Interviewer: The target is an ABM domain-containing protein from Cytophagia: MTFRLNSNIPDDDFSLVNKEVGAFLQKQAGFVSRELGKVNDSTWIDVLRWQSRKHFEEAYAKSADDETVKRMSDMINFDTVLPLSFNVHPISFQ

The starting nanobody is: QVQLVESGGGLVQPGRSLRLSCAASGYRFSLLYMAWYRQAPGKQRELVASIWLEGSTDYADSVKGRFTISRDNGKNTVYLQMNSLKPEDTAVYYCNVGKGTYWGQGTQVTVSS

Modelled complex:
């Protein structure tokens, strides 16, 4: 998904909280990888890879009341969130 | 916190239609997943339909082709269009967000001749 942060959230603060979110993700069954970064001065992209849709859905259910995920989520301007609904395949990235 | 306001339930004859609505507010991360569940007397609560922010949907086999879930992301509202209603659809219908985390109070749907 792509998004912007709320006003006055420094990039470093968002990066720091996301190290803690990374620790949460490493504990989840079926977690493969995460790519989090900026695509321009204001827009972030977050791409997660899971072994299956079911693994993602189980991790999301656990994260919905997780305090670290909530702290990270409160930094995001949810009016700017665009979900990426691609069927990701290595060839289709080109 | 999340607040969920359900509406649209009622008493209808078989073959008729109802549209349920659930307006959500609060913790936005929990609204990535929105769903309708139902519970008939003496039965366990069951998933009826679910929808993710990006539009992925799932349906119980018993409602496929008759029920349609949709969402308005600008209003944080999820809908359930229930067509060709049957007596076995009689239940309390619950709005759910956060995939089991937050629940509405429920709205009664009764399908009776």
């Amino acid at each position: 998904m792509t998004f912007r942060l709320n006003s006055n959230i420094p990039d470093d603060d968002f990066s720091l909280v996301n190290k803690e979110v990374g620790a949460f993700l490493q504990k989840q069954a079926g977690f493969v990888s995460r790519e989090l970064g900026k695509v321009n001065d204001s827009t972030w992209i977050d791409v997660l890879r899971w072994q299956s849709r079911k693994h993602f859905e189980e991790a999301y259910a656990k994260s919905a009341d997780d305090e670290t995920v909530k702290r990270m989520s409160d930094m995001i301007n949810f009016d700017t969130v665009l979900p990426l609904s691609f069927n990701v395949h290595p060839i289709s990235f080109q | 916190q999340v607040q969920l306001v359900e509406s649209g339930g009622g008493l209808v004859q078989p073959g008729r239609s109802l549209r349920l609505s659930c307006a959500a507010s609060g913790y936005r991360f929990s609204l990535l997943y929105m769903a309708w569940y139902r519970q008939a007397p003496g039965k366990q609560r069951e998933l009826v339909a679910s929808i993710w922010l990006e539009g992925s949907t799932d349906y119980a086999d018993s409602v496929k082709g008759r029920f349609t879930i949709s969402r308005d992301n600008g209003k944080n509202t999820v809908y359930l269009q229930m067509n060709s209603l049957k007596p076995e659809d009689t239940a309390v219908y619950y709005c759910n967000v956060g995939k089991g985390t937050y629940w509405g109070q429920g709205t009664q749907v009764t399908v009776s001749s």

Every structure and binding effect discussed here is inferred by computation rather than measured.

With each chain numbered sequentially, what does the nanobody swap Glu54→Trp do?

Designer: It leaves predicted binding about the same. In CDR2, the glutamate forms a salt bridge with target Arg53 and rests against target Pro83. Tryptophan keeps the proline contact and exchanges the bridge for contact with target Phe56. The gain and loss may cancel, and the starting design remains the reference.

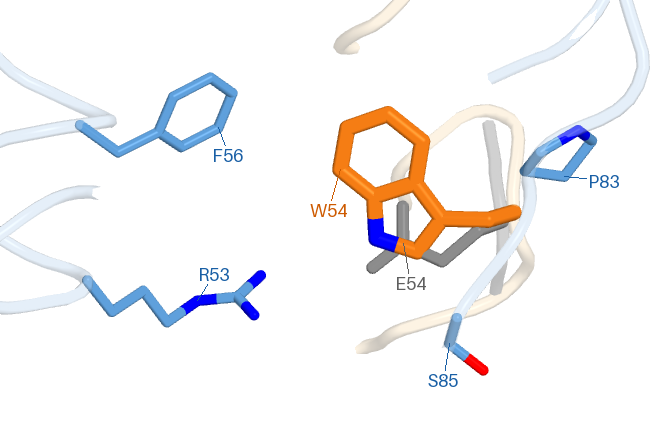
Glu54→Trp is shown with the old side chain gray, the new one orange, and target Arg53, Phe56, Pro83 and Ser85 blue. Dashes in these pictures mark polar contacts in a single prediction; the text goes by what most predictions agree on, which may be fewer bonds.

Interviewer: What about Arg28→Leu, in CDR1?

Designer: That mutant is predicted to weaken binding greatly. Arginine lies against target Phe78 and pairs with target Asp79. Leucine could offer nonpolar contact but has no charge, so losing the salt bridge is a plausible cause. The mutant cannot be placed reliably on the target, which leaves its contacts unknown.

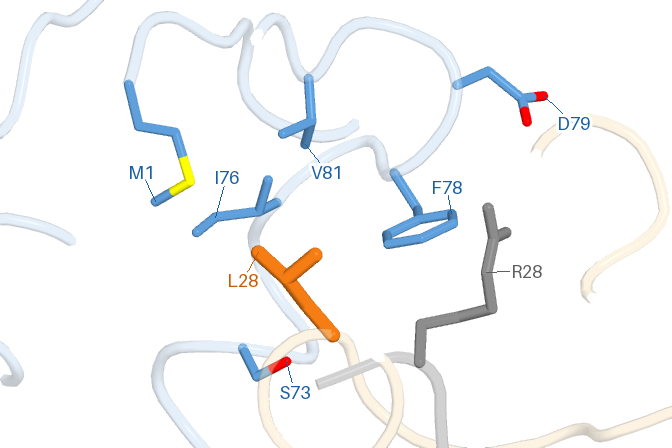
Arg28→Leu is shown near target Ser73, Phe78 and Asp79.

Interviewer: How does Phe29→Ile/Leu53→Met fare?

Designer: It underperforms badly in silico, with no dependable bound structure. In CDR1, Phe29 nestles among target Tyr60, Ser63, Ala64, Val69, Ser73 and Phe78, while Leu53 in CDR2 touches target Pro83. A smaller, branched isoleucine may fill the ring's space poorly, but either swap could be responsible.

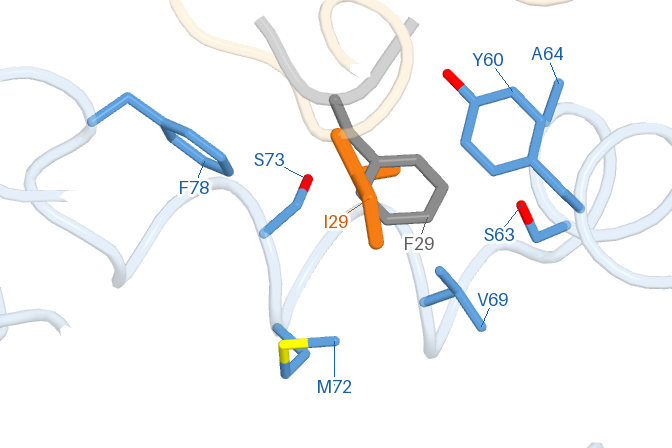
Phe29→Ile is shown among target Tyr60, Ser63, Val69 and Phe78.

Interviewer: And Ser30→Ala?

Designer: The modelled interface improves, and this mutant becomes the reference. Both residues make the same hydrogen bond from the CDR1 backbone to target Tyr60, so the contacts do not explain the gain. Perhaps this spot prefers a side chain without a polar hydroxyl.

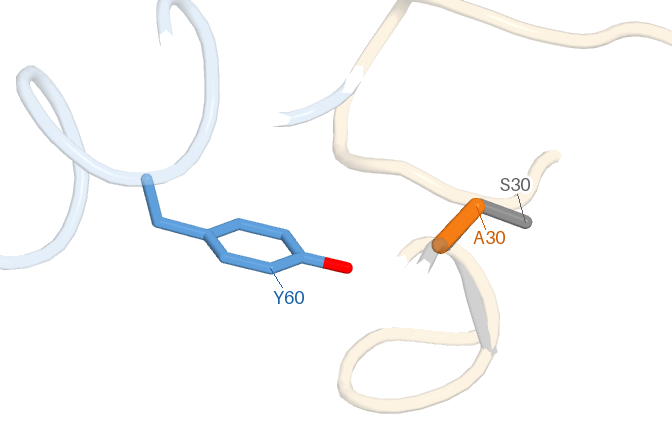
Ser30→Ala is shown beside target Tyr60.

Interviewer: What happens with Tyr102→Arg, in CDR3?

Designer: It is about level by the score, so the reference stays. Tyrosine only grazes target Ala64, Asp65 and Lys70, whereas arginine hydrogen-bonds to the backbone of that alanine and forms a salt bridge with the aspartate. Binder Phe29 also gains contact with target Ser73. Losses elsewhere may offset this: binder Tyr33, Glu54 and Thr101 give up, respectively, a backbone hydrogen bond to target Tyr60, the bridge to target Arg53 and contact with target Ala64.

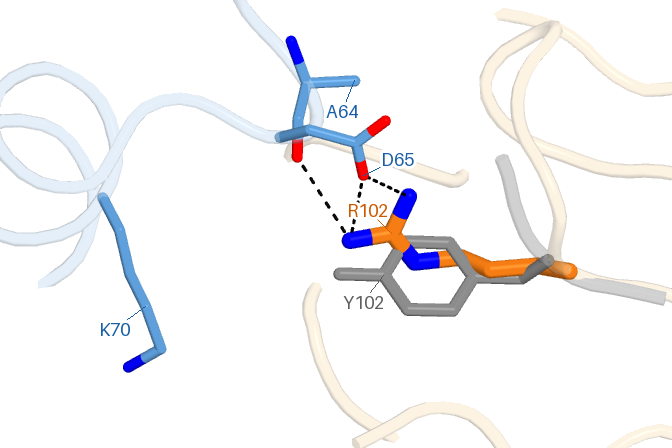
Tyr102→Arg is shown with target Ala64, Asp65 and Lys70.

Interviewer: And Tyr102→Ile at the same position?

Designer: That one is far inferior by the score, and its placement is uncertain. The tyrosine's faint contacts do not account for such a drop. Since arginine is tolerated, the trouble may be that isoleucine branches close to the backbone and disturbs the shape of CDR3.

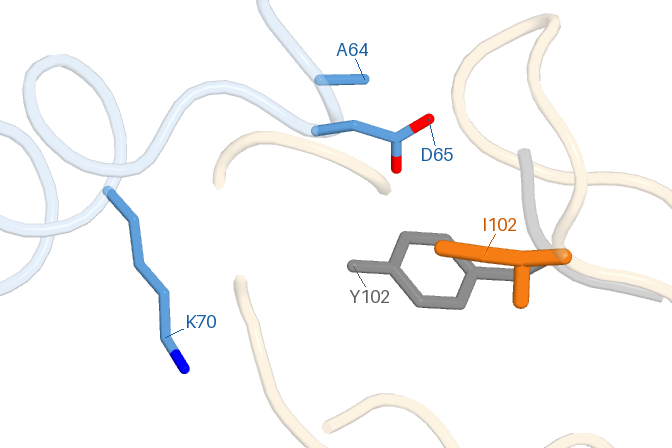
Tyr102→Ile is shown with target Ala64, Asp65 and Lys70.

Interviewer: What does Leu32→Pro do?

Designer: It is predicted to weaken binding sharply, and no convincing complex emerges. This CDR1 leucine leans on target Tyr60. Proline has less reach, restricts the backbone and lacks an amide hydrogen, so it may both remove that contact and distort the loop.

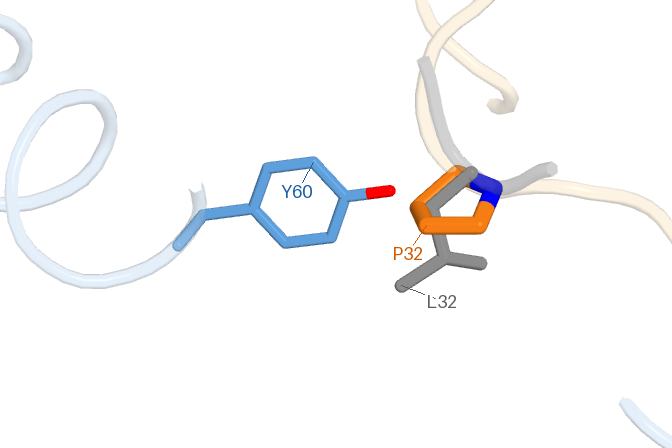
Leu32→Pro is shown near target Tyr60, with the mutant laid onto the reference's pose.

Interviewer: How about Phe29→Tyr/Glu54→Trp?

Designer: This mutant outperforms the reference in silico, and both swaps carry forward. Binder Tyr29 keeps the phenylalanine's contacts, touches target Ser73 and adds a hydrogen bond to target Ser63. A ring bearing a hydroxyl seems suited to this mix of nonpolar residues and serines. Binder Trp54 again trades the salt bridge for target Phe56, and binder Tyr27 gains a hydrogen bond to target Ser73. The tryptophan alone makes little difference in the starting design, which points toward the tyrosine, but the two swaps may work together.

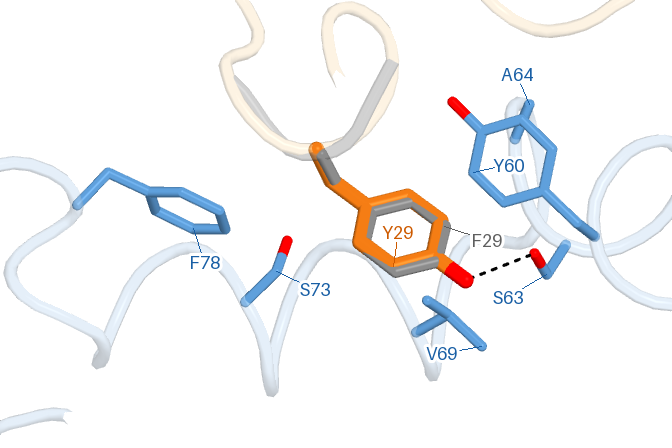
Phe29→Tyr is shown among target Tyr60, Ser63, Ala64, Val69, Ser73 and Phe78.

Interviewer: What comes of Tyr29→Phe/Leu32→Pro?

Designer: The modelled interface deteriorates severely, leaving no trustworthy arrangement. Phenylalanine lacks the hydroxyl that can bond to target Ser63, and proline replaces a leucine that now touches target Met1 as well as Tyr60. The proline is the likelier cause, given its effect alone, though the reversal may contribute.

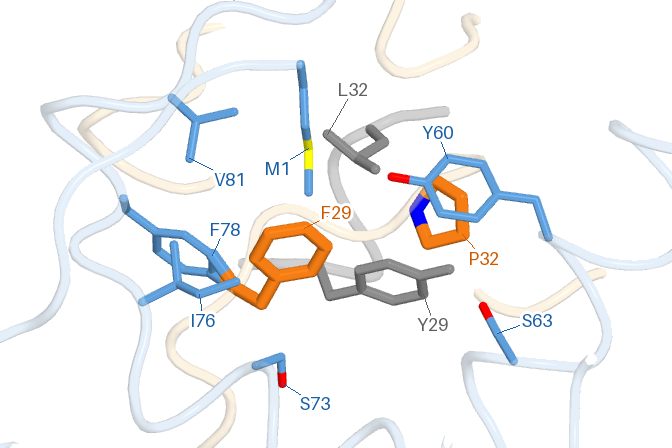
Tyr29→Phe/Leu32→Pro is shown with target Met1, Tyr60, Ser63 and Phe78.

Interviewer: And Trp52→Leu, in CDR2?

Designer: It is far inferior by the score. The tryptophan spreads across target Phe56, Glu57 and Tyr60. Leucine touches target Arg53 and Phe56 but no longer reaches the glutamate or tyrosine. This face of the target's helix appears to need a broad, flat side chain, which leucine cannot supply despite being hydrophobic.

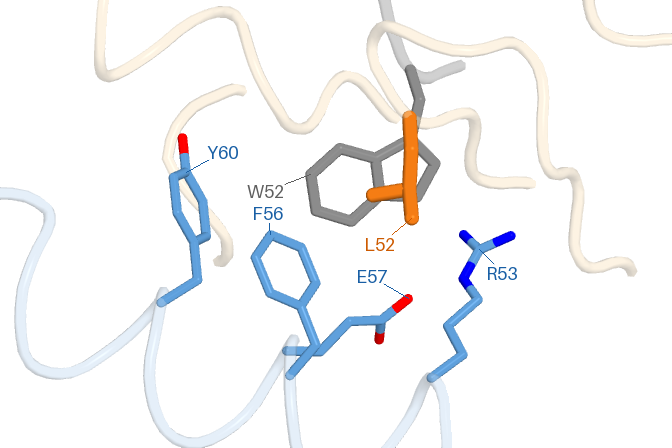
Trp52→Leu is shown with target Arg53, Phe56, Glu57 and Tyr60.

Interviewer: What is the effect of Ala30→Val?

Designer: It is predicted to strengthen binding, making this the new reference. Valine preserves the backbone hydrogen bond to target Tyr60 and also reaches target Ala64. Its extra methyl groups probably cover a small nonpolar patch, which fits the progression from serine through alanine to valine.

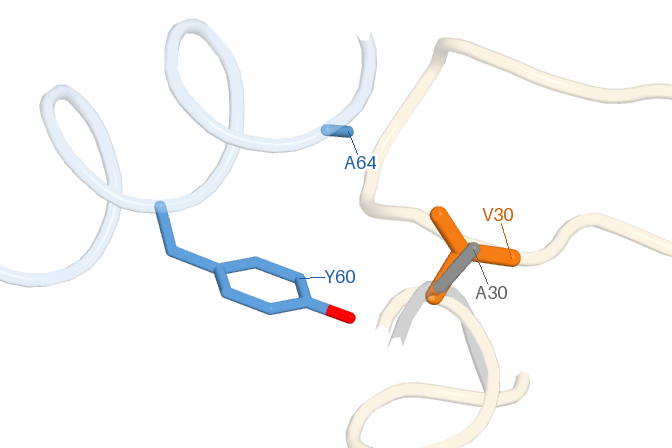
Ala30→Val is shown beside target Tyr60 and Ala64.

Interviewer: How does Gly98→Ile/Lys99→Gly turn out?

Designer: It underperforms heavily in silico, and no binding mode is credible. In the reference's CDR3, Gly98 just brushes target Tyr60, Ala61 and Ala64, while Lys99 runs along target Glu57, Tyr60 and Ala61 and forms a salt bridge with that glutamate. One swap adds bulk where room may be scarce, and the other removes the charged side chain. Their effects cannot be separated here.

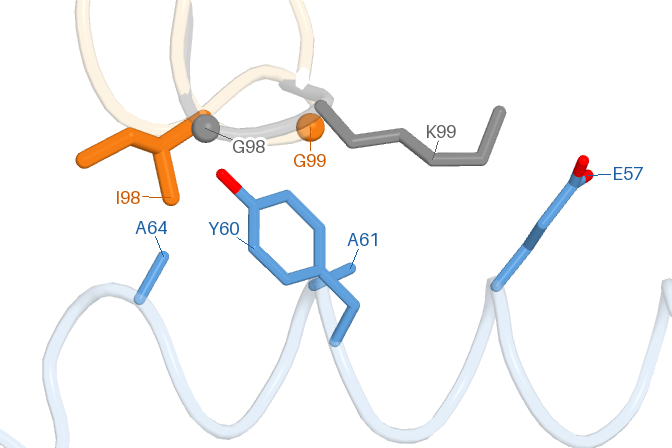
Gly98→Ile/Lys99→Gly is shown laid onto the reference's pose, with target Glu57, Tyr60, Ala61 and Ala64.

Interviewer: What about Arg28→Tyr?

Designer: The modelled interface deteriorates greatly. Tyrosine touches target Met1, Ser73, Ile76, Phe78 and Val81 and makes a backbone hydrogen bond with that serine, but the salt bridge to target Asp79 is gone. Neighbouring contacts shift too, with binder Tyr27 losing its hydrogen bonds to target Lys70 and Ser73 and gaining one to target Ala64. Together with the leucine mutant, this suggests that wider packing cannot replace the charge pair.

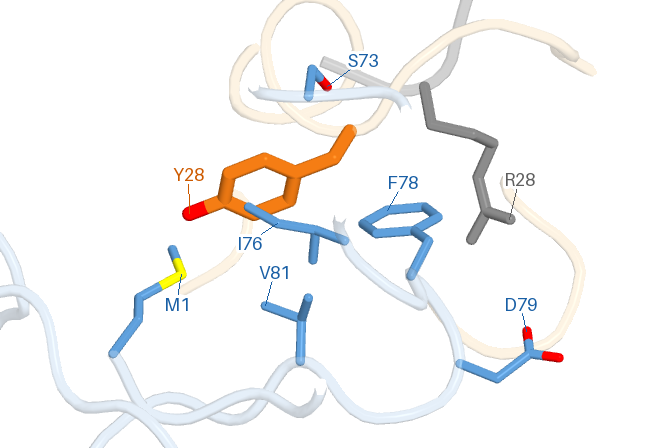
Arg28→Tyr is shown with target Met1, Ser73, Ile76, Phe78, Asp79 and Val81.

Interviewer: And Gly98→Ala?

Designer: It is inferior by the score. Like glycine, alanine only skims target Tyr60, Ala61 and Ala64. Elsewhere, binder Tyr27 loses its hydrogen bond to target Ser73, binder Tyr29 loses contact with target Ala64, and a backbone hydrogen bond to target Tyr60 passes from binder Tyr33 to Leu32. The effect looks indirect, as though even a methyl group in CDR3 nudges CDR1.

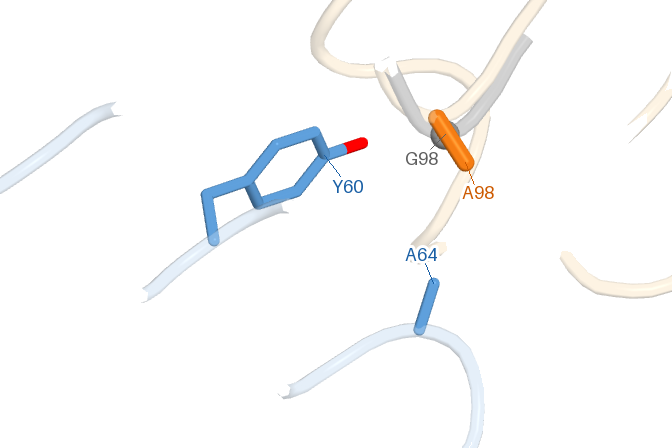
Gly98→Ala is shown near target Tyr60 and Ala64.

Interviewer: What does Tyr29→Asn do?

Designer: It is predicted to weaken binding by a wide margin. Asparagine retains the hydrogen bonds to target Tyr60 and Ser63, but of the ring's packing partners only target Val69 remains. Binder Tyr27 also loses its hydrogen bonds, and binder Arg28 its salt bridge. The ring probably both fills the pocket and holds its neighbours in position.

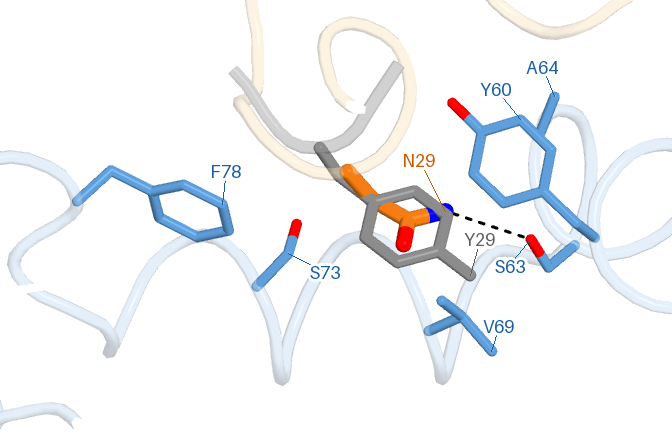
Tyr29→Asn is shown among target Tyr60, Ser63, Val69 and Phe78.

Interviewer: How does Trp54→Phe compare?

Designer: It underperforms in silico. In this reference, tryptophan contacts target Phe56, Pro83 and His89 and hydrogen-bonds to the histidine. Phenylalanine keeps only the proline contact, presumably because it is smaller and has no ring NH. A new hydrogen bond from binder Ser56 to target Arg53 does not appear to compensate.

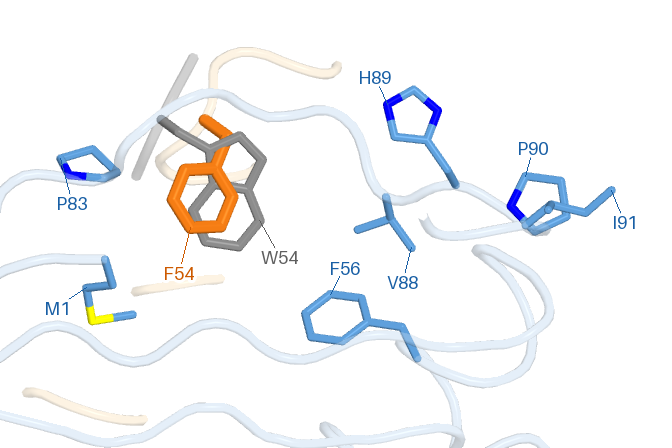
Trp54→Phe is shown with target Phe56, Pro83 and His89.

Interviewer: And Tyr29→Arg?

Designer: That mutant is far inferior by the score, with no reliable fit to the target. It puts a flexible, charged side chain where the ring sits against target Tyr60, Val69 and Phe78. Burying a charge with no acidic partner is likely to be costly.

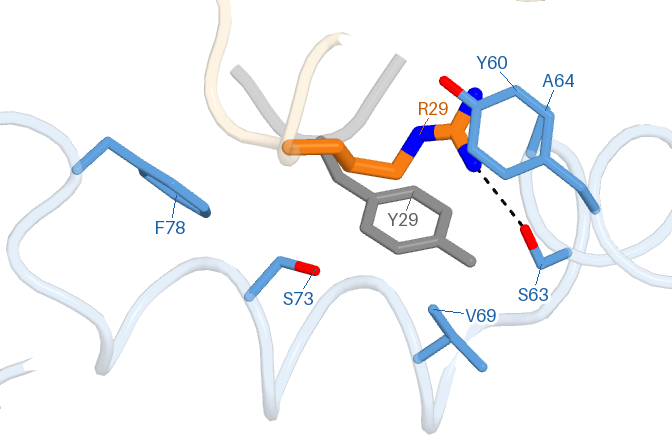
Tyr29→Arg is shown among target Tyr60, Ser63, Val69 and Phe78.

Interviewer: Which design comes out best overall?

Designer: The one carrying Phe29→Tyr/Ser30→Val/Glu54→Trp. It is far superior to the start by the score, and its interface is predicted with confidence. Its sequence is: QVQLVESGGGLVQPGRSLRLSCAASGYRYVLLYMAWYRQAPGKQRELVASIWLWGSTDYADSVKGRFTISRDNGKNTVYLQMNSLKPEDTAVYYCNVGKGTYWGQGTQVTVSS

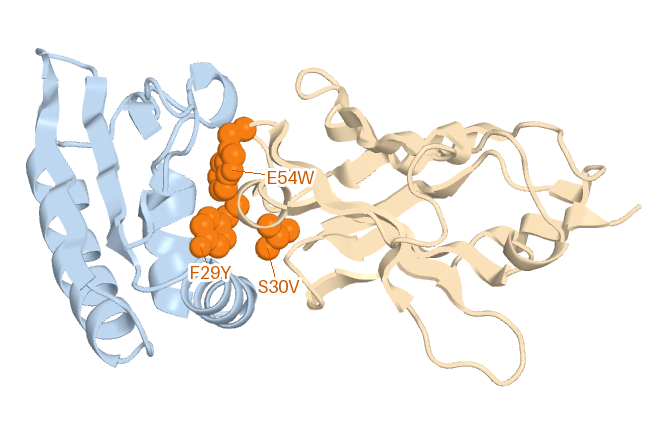
The whole final complex is shown with the target pale blue, the binder pale orange and the side chains that differ from the start as orange spheres.

Interviewer: What does this target want from a binder?

Designer: The predictions favor a binder that surrounds target Tyr60, using backbone hydrogen bonds from CDR1 and packing from binder Tyr29, Leu32, Tyr33, Trp52 and Lys99. They favor an aromatic ring at binder position 29, where tyrosine can also bond to target Ser63, and a small hydrophobic residue such as valine at 30. Tryptophan is preferred over leucine at 52 and over phenylalanine at 54. Binder Arg28 is worth keeping opposite target Asp79, and so probably is binder Lys99 opposite target Glu57, although that lysine is never swapped alone.

On the binder, the predictions argue against uncharged replacements at 28, small polar or charged side chains at 29, proline at 32, added bulk at 98 and isoleucine at 102. Those last two positions hardly meet the target, so residues that may shape a loop deserve as much care as those making the contacts.